# Mutating a minibinder against a DUF1905 domain-containing protein

Target, a DUF1905 domain-containing protein from an Acidimicrobiia bacterium: MTDRDGGAGYSFSGRLFQTETEAAWVFVGLPAEAADEIAEATTPGRGFGSIRVTARIGSTEWQTSLFPSREFGTYLLPIKRAVRERERIDTGESADVWICLIEQ

Starting minibinder and first template: DREFEIQLNWFKNLFVAFFGPSERQVRRFKELLRKKMREMIRQGVDLAEMTINERLKVVREIANIVLSQ

Folding the sequences together gives this model.
């Protein structure tokens, strides 16, 4: 998988899931290798908070954040409804995701 | 103080990520969030150890207030 941009971009396939308590909260988790790259690219302290990214699925690109989760052992990427509607994807499906860190 | 701001940005960024709020709504969210965070800390909550579901409940509570304005 090649980097599409000159920045710290990462591509992966992830399955959309929703949290137990709210159907509106849909995420994908970063696979281990992408999460390791993110952790190495961030300073201590920043790795404990959210990290701003540009994300792309299909033809839709948007700005959002990665959210560290000890529960899931990785960063979670939120997939808002507008993106899901435009790309016609939902919970249980897999998507090819590209992310790139935004400099703070 | 640094940890407080890290957690504040975590919650605020989640609100932004899911709701696409206006700048005014983000400012209102942050106002209410600071009050809620101070209350939780006073009650002994370790914000850094909150689970994703606990965090989402806080975001939803405050978002419901802000978005109803």
């Amino acid at each position: 998988m090649t980097d599409r941009d000159g920045g710290a971009g990462y591509s992966f396939s992830g399955r959309l899931f929703q949290t137990e308590t709210e159907a509106a909260w849909v995420f994908v988790g970063l696979p281990a290798e992408a999460a390791d790259e993110i952790a190495e690219a961030t300073t201590p302290g920043r790795g404990f908070g959210s990290i701003r990214v540009t994300a792309r699925i299909g033809s839709t690109e948007w700005q959002t954040s990665l959210f560290p989760s000890r529960e899931f052992g990785t960063y979670l990427l939120p997939i808002k409804r507008a993106v899901r509607e435009r790309e016609r994807i939902d919970t249980g499906e897999s998507a090819d995701v590209w992310i790139c860190l935004i400099e703070q | 103080d640094r940890e407080f701001e890290i957690q504040l940005n975590w919650f605020k960024n989640l609100f932004v990520a899911f709701f696409g709020p206006s700048e005014r709504q983000v400012r209102r969210f942050k106002e209410l969030l600071r009050k809620k965070m101070r209350e939780m800390i006073r009650q002994g909550v370790d914000l850094a150890e909150m689970t994703i579901n606990e965090r989402l409940k806080v975001v939803r509570e405050i978002a419901n207030i802000v978005l109803s304005q």

All structures and outcomes below are computed predictions, and none has been checked by experiment.

## The N-terminus and helix 3

The binder mutation E3→A left predicted affinity essentially unchanged. Neither glutamate nor alanine kept a lasting contact with the target from this spot in helix 1, so the template was retained.

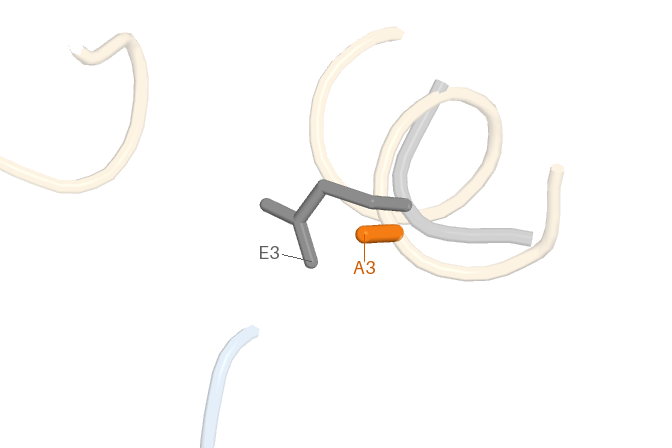
E3→A, with no target residue near enough to draw; close-ups show the old side chain in gray, the new one in orange and target residues in blue. In every panel, a dashed line is a polar contact in that particular model; the text goes by what most predictions agree on, which may be fewer bonds.

With N53→Q, predicted affinity again stayed about level. N53, in helix 3, had only grazed target T19 and E71, and the longer glutamine rested against target T21 instead. This brought no evident benefit and was not kept.

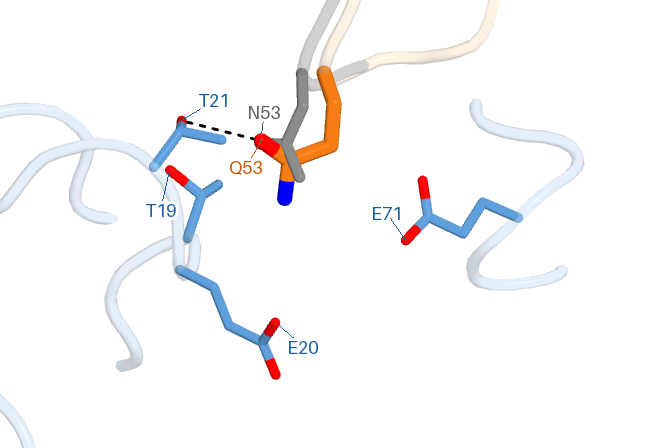
N53→Q beside target T19, E20, T21 and E71.

Next door, I52→Q lowered predicted affinity. Isoleucine had packed against target E71 and L76 and made a backbone hydrogen bond to E71. Glutamine lost that bond and merely brushed target F27, S69, E71 and L76. A flexible, polar side chain probably filled this largely hydrophobic spot less well.

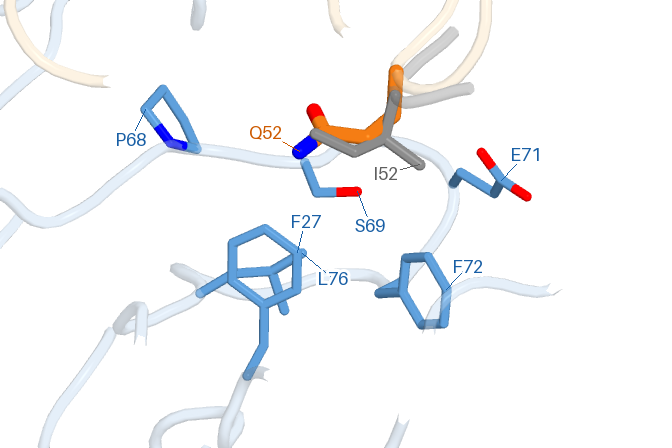
I52→Q among target F27, P68, S69, E71, F72 and L76.

## Helix 1 and the target's aromatic surface

F18→V was predicted to destabilize the complex. The phenylalanine in helix 1 had spanned target W25, F27, P78 and K80, whereas valine reached only W25. Valine is also hydrophobic, so the likely shortfall was in size and reach.

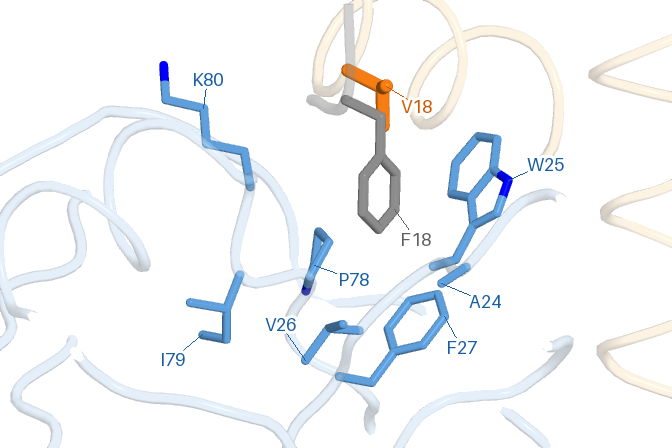
F18→V with target W25, F27, P78, K80 and their neighbors.

The double mutant F18→D, R60→Y also had lower predicted affinity than the template. Like valine, aspartate at 18 touched only target W25. In helix 3, Y60 preserved arginine's packing on W25, hydrogen-bonded to it and reached target A23, while binder F19 and V59 lost contact with W25. Removing the F18 ring could explain the decrease, although the tyrosine's own effect remained unknown.

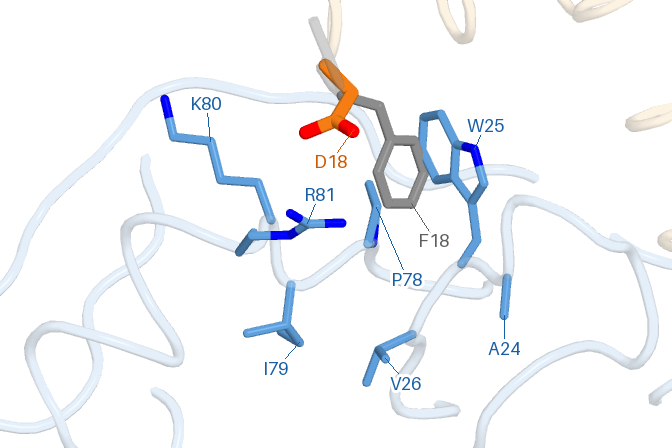
F18→D near target A24, W25, P78, K80 and R81.

For L14→W with E49→Y, predicted affinity decreased sharply. Tryptophan touched the same target residues as leucine had, W25, F27 and F67, but binder F18 lost its contacts with F27 and K80. In a binder loop, Y49 lay against target R70 without the salt bridge that glutamate had made. Crowding in helix 1, the lost charge pair or both may have been responsible.

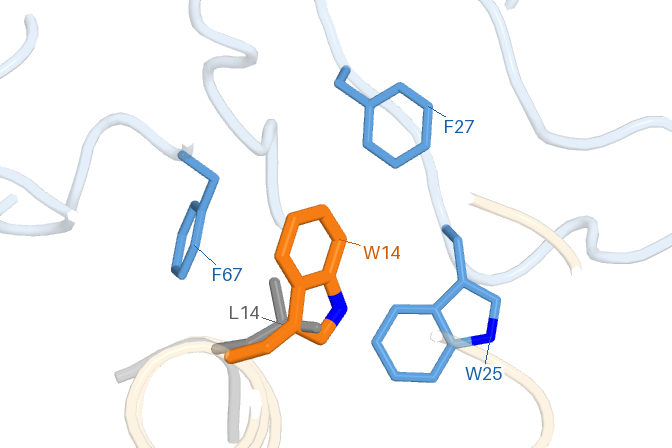
L14→W facing target W25, F27 and F67.

Combining N13→P and N53→D decreased predicted affinity. N13 had hydrogen-bonded to target S50 and packed on F67; proline touched both but made no hydrogen bond. D53 gained a hydrogen bond to target T19. Binder W10 came away from target F67, and L14 from W25 and F27. Proline lacks a backbone NH and may have distorted helix 1, though neither mutation was tried alone.

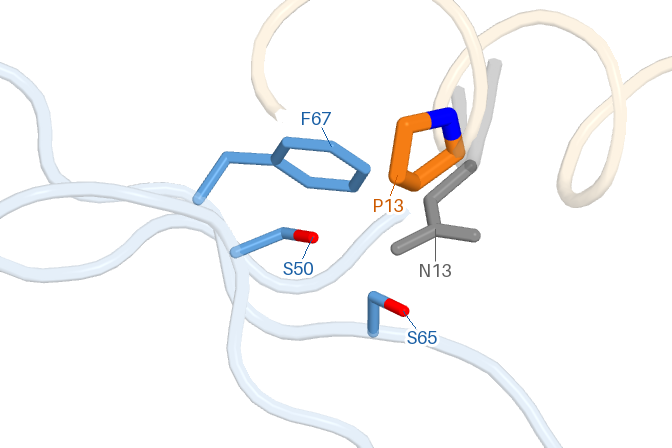
N13→P next to target S50, S65 and F67.

The single mutation N13→T was predicted to destabilize the complex strongly. Threonine kept the hydrogen bond to target S50 and packed on S50 and F67, so its contacts did not explain the drop. Its β-branched shape may have suited the helix poorly; evidently a bond to S50 was not enough.

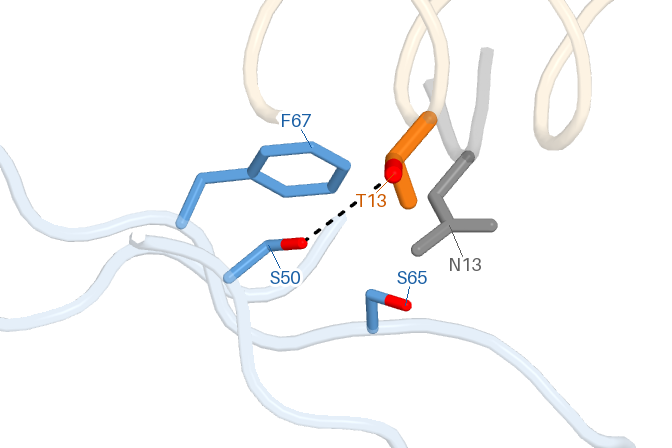
N13→T next to target S50, S65 and F67.

L14→D gave much lower predicted affinity. The mutant could not be placed reliably on the target, leaving no contacts to interpret. Leucine had sat against the rings of target W25, F27 and F67, where burying a carboxylate would probably carry a heavy desolvation cost.

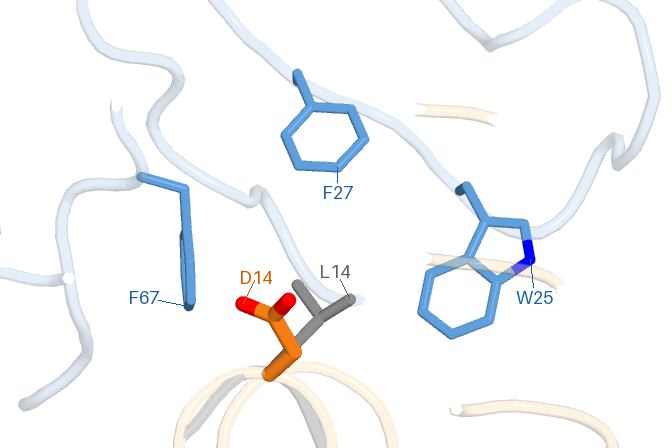
L14→D, overlaid on the template's pose, with target W25, F27 and F67.

Predicted affinity was also lower with L14→N, though less severely. Asparagine hydrogen-bonded to target W25 and still touched F67, but gave up leucine's packing on W25 and F27. Together with the aspartate result, this suggested that the aromatic patch preferred a nonpolar partner, with charge costing more than polarity alone.

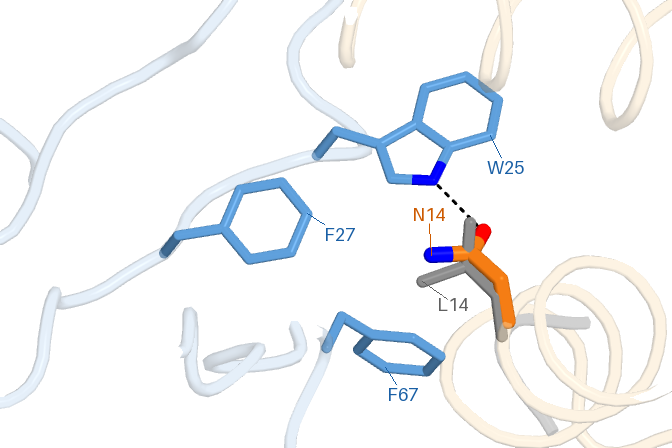
L14→N facing target W25, F27 and F67.

## Helix 3 and the loop after helix 1

I52→A caused a large decrease in predicted affinity. The backbone hydrogen bond to target E71 survived, but the packing on E71 and L76 disappeared. Binder L14 also lost target W25 and F27, and F18 lost K80. As the glutamine mutant had hinted, hydrophobic bulk at 52 seemed important, perhaps for seating the rest of the interface too.

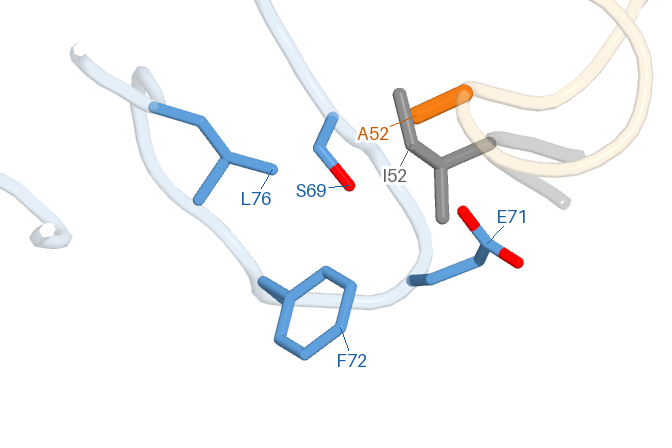
I52→A beside target S69, E71, F72 and L76.

G20→D increased predicted affinity. Glycine, in the loop after helix 1, had made no persistent contact, whereas aspartate formed a salt bridge with target K80. This charge pair apparently outweighed the loss of packing by binder L14 and V59 on target W25. The mutant became the template.

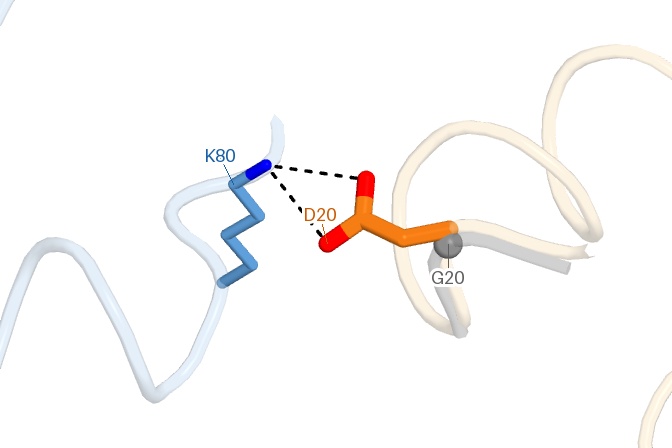
G20→D and target K80.

## Helix 1 along target S50 and F67

On the new template, N13→Y with A17→W made predicted affinity far lower, and no dependable binding pose emerged. Asparagine had bonded to target S50 and touched F67, while alanine had packed on target P78. Two large rings one helical turn apart may have overfilled this space, but their separate effects could not be judged.

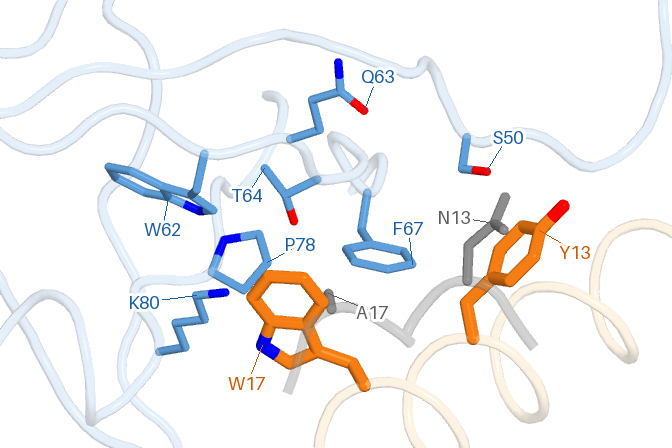
N13→Y and A17→W near target S50, T64, F67, P78 and K80.

N13→D together with L47→I was predicted to stabilize the complex. Aspartate retained the hydrogen bond to target S50 and the contact with F67, and added packing on S50. Binder L14 regained target W25. Loop position 47 had no stable target contact before or after. Aspartate has nearly the shape of asparagine and is a strong hydrogen-bond acceptor, which may have helped, but the gain could be assigned only to the pair. Both mutations entered the template.

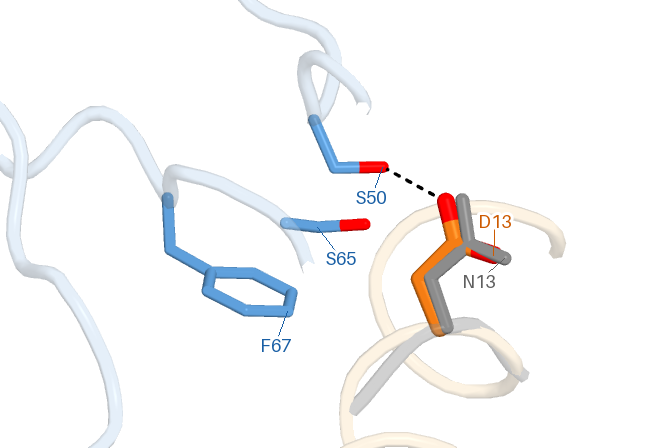
N13→D next to target S50, S65 and F67.

With W10→Y, predicted affinity was higher than the template's. Tyrosine packed on target F67 and P68 as tryptophan had, and added a hydrogen bond to the P68 backbone. Binder D13 now touched target S65, I52 traded packing on target E71 for F27, and N53 bonded to the backbone of target T19; L14 lost W25 and F27. Tryptophan had reached the P68 backbone in several less favorable mutants, so the benefit may have come from the smaller ring's overall fit as much as from that bond. Y10 was carried forward.

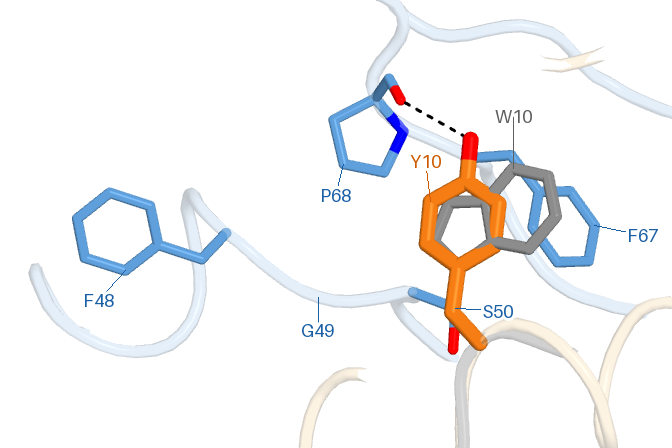
W10→Y among target F48, G49, S50, F67 and P68.

D13→Y plus A17→L was predicted to destabilize the complex greatly. Tyrosine packed on target R52 and F67 but lost aspartate's hydrogen bond to S50. Leucine touched only target P78, where alanine had by then touched both F67 and P78. The salt bridge from binder D20 to target K80 and the backbone bond from binder I52 to target E71 also broke. As with the earlier bulky pair, the larger side chains probably displaced the binder. The template was left as it was.

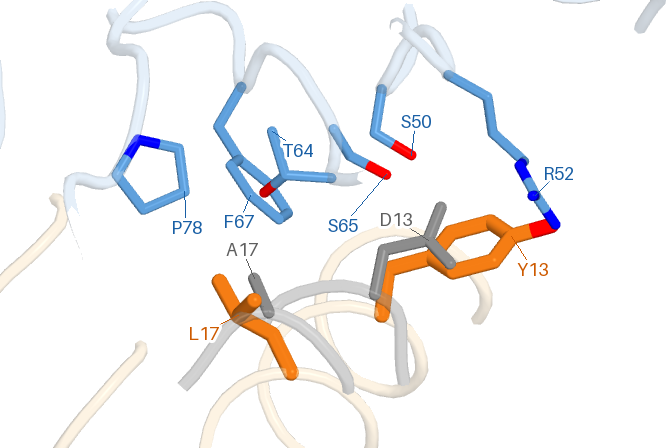
D13→Y and A17→L near target S50, R52, T64, S65, F67 and P78.

## The interface as a whole

The best design carried W10→Y, N13→D, G20→D and L47→I. Its predicted affinity was far higher than that of the starting minibinder, and its interface was modelled with confidence.

Final minibinder: DREFEIQLNYFKDLFVAFFDPSERQVRRFKELLRKKMREMIRQGVDIAEMTINERLKVVREIANIVLSQ

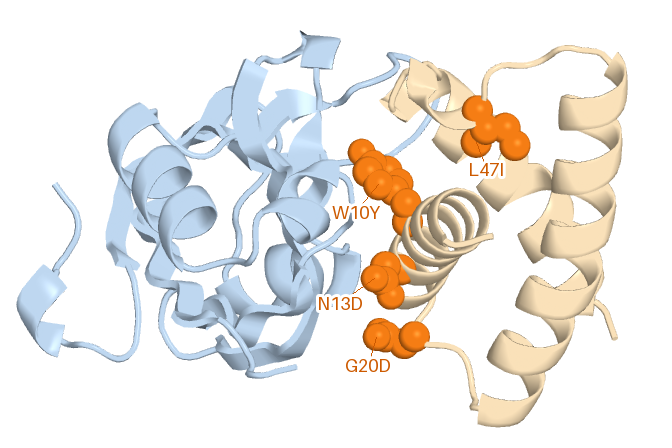
The final complex, with the target in pale blue, the binder in pale orange and the side chains that differ from the start as orange spheres.

The predictions favored a well-fitted hydrophobic center. Binder position 18 did best with a ring spanning target W25, F27 and P78, and position 52 with isoleucine against target F27, F72 and L76, its backbone bonded to E71. Leucine remained preferable at 14, even though it finally touched only target F67. Binder F19, L56 and R60 also covered target W25, but none was tested alone.

Around this center, the predictions favored tyrosine at binder position 10 against target F67 and P68, and an acidic residue at 20 to pair with target K80. The best design also had a short hydrogen-bonding aspartate at 13 facing target S50, a small alanine at 17 and a salt bridge from binder E49 to target R70, although these choices were assessed only in double mutants.

The changes to avoid, by these predictions, were polar or charged residues at binder position 14, smaller or polar residues at 18 and 52, threonine and probably proline at 13, and bulky side chains at 13 and 17 together.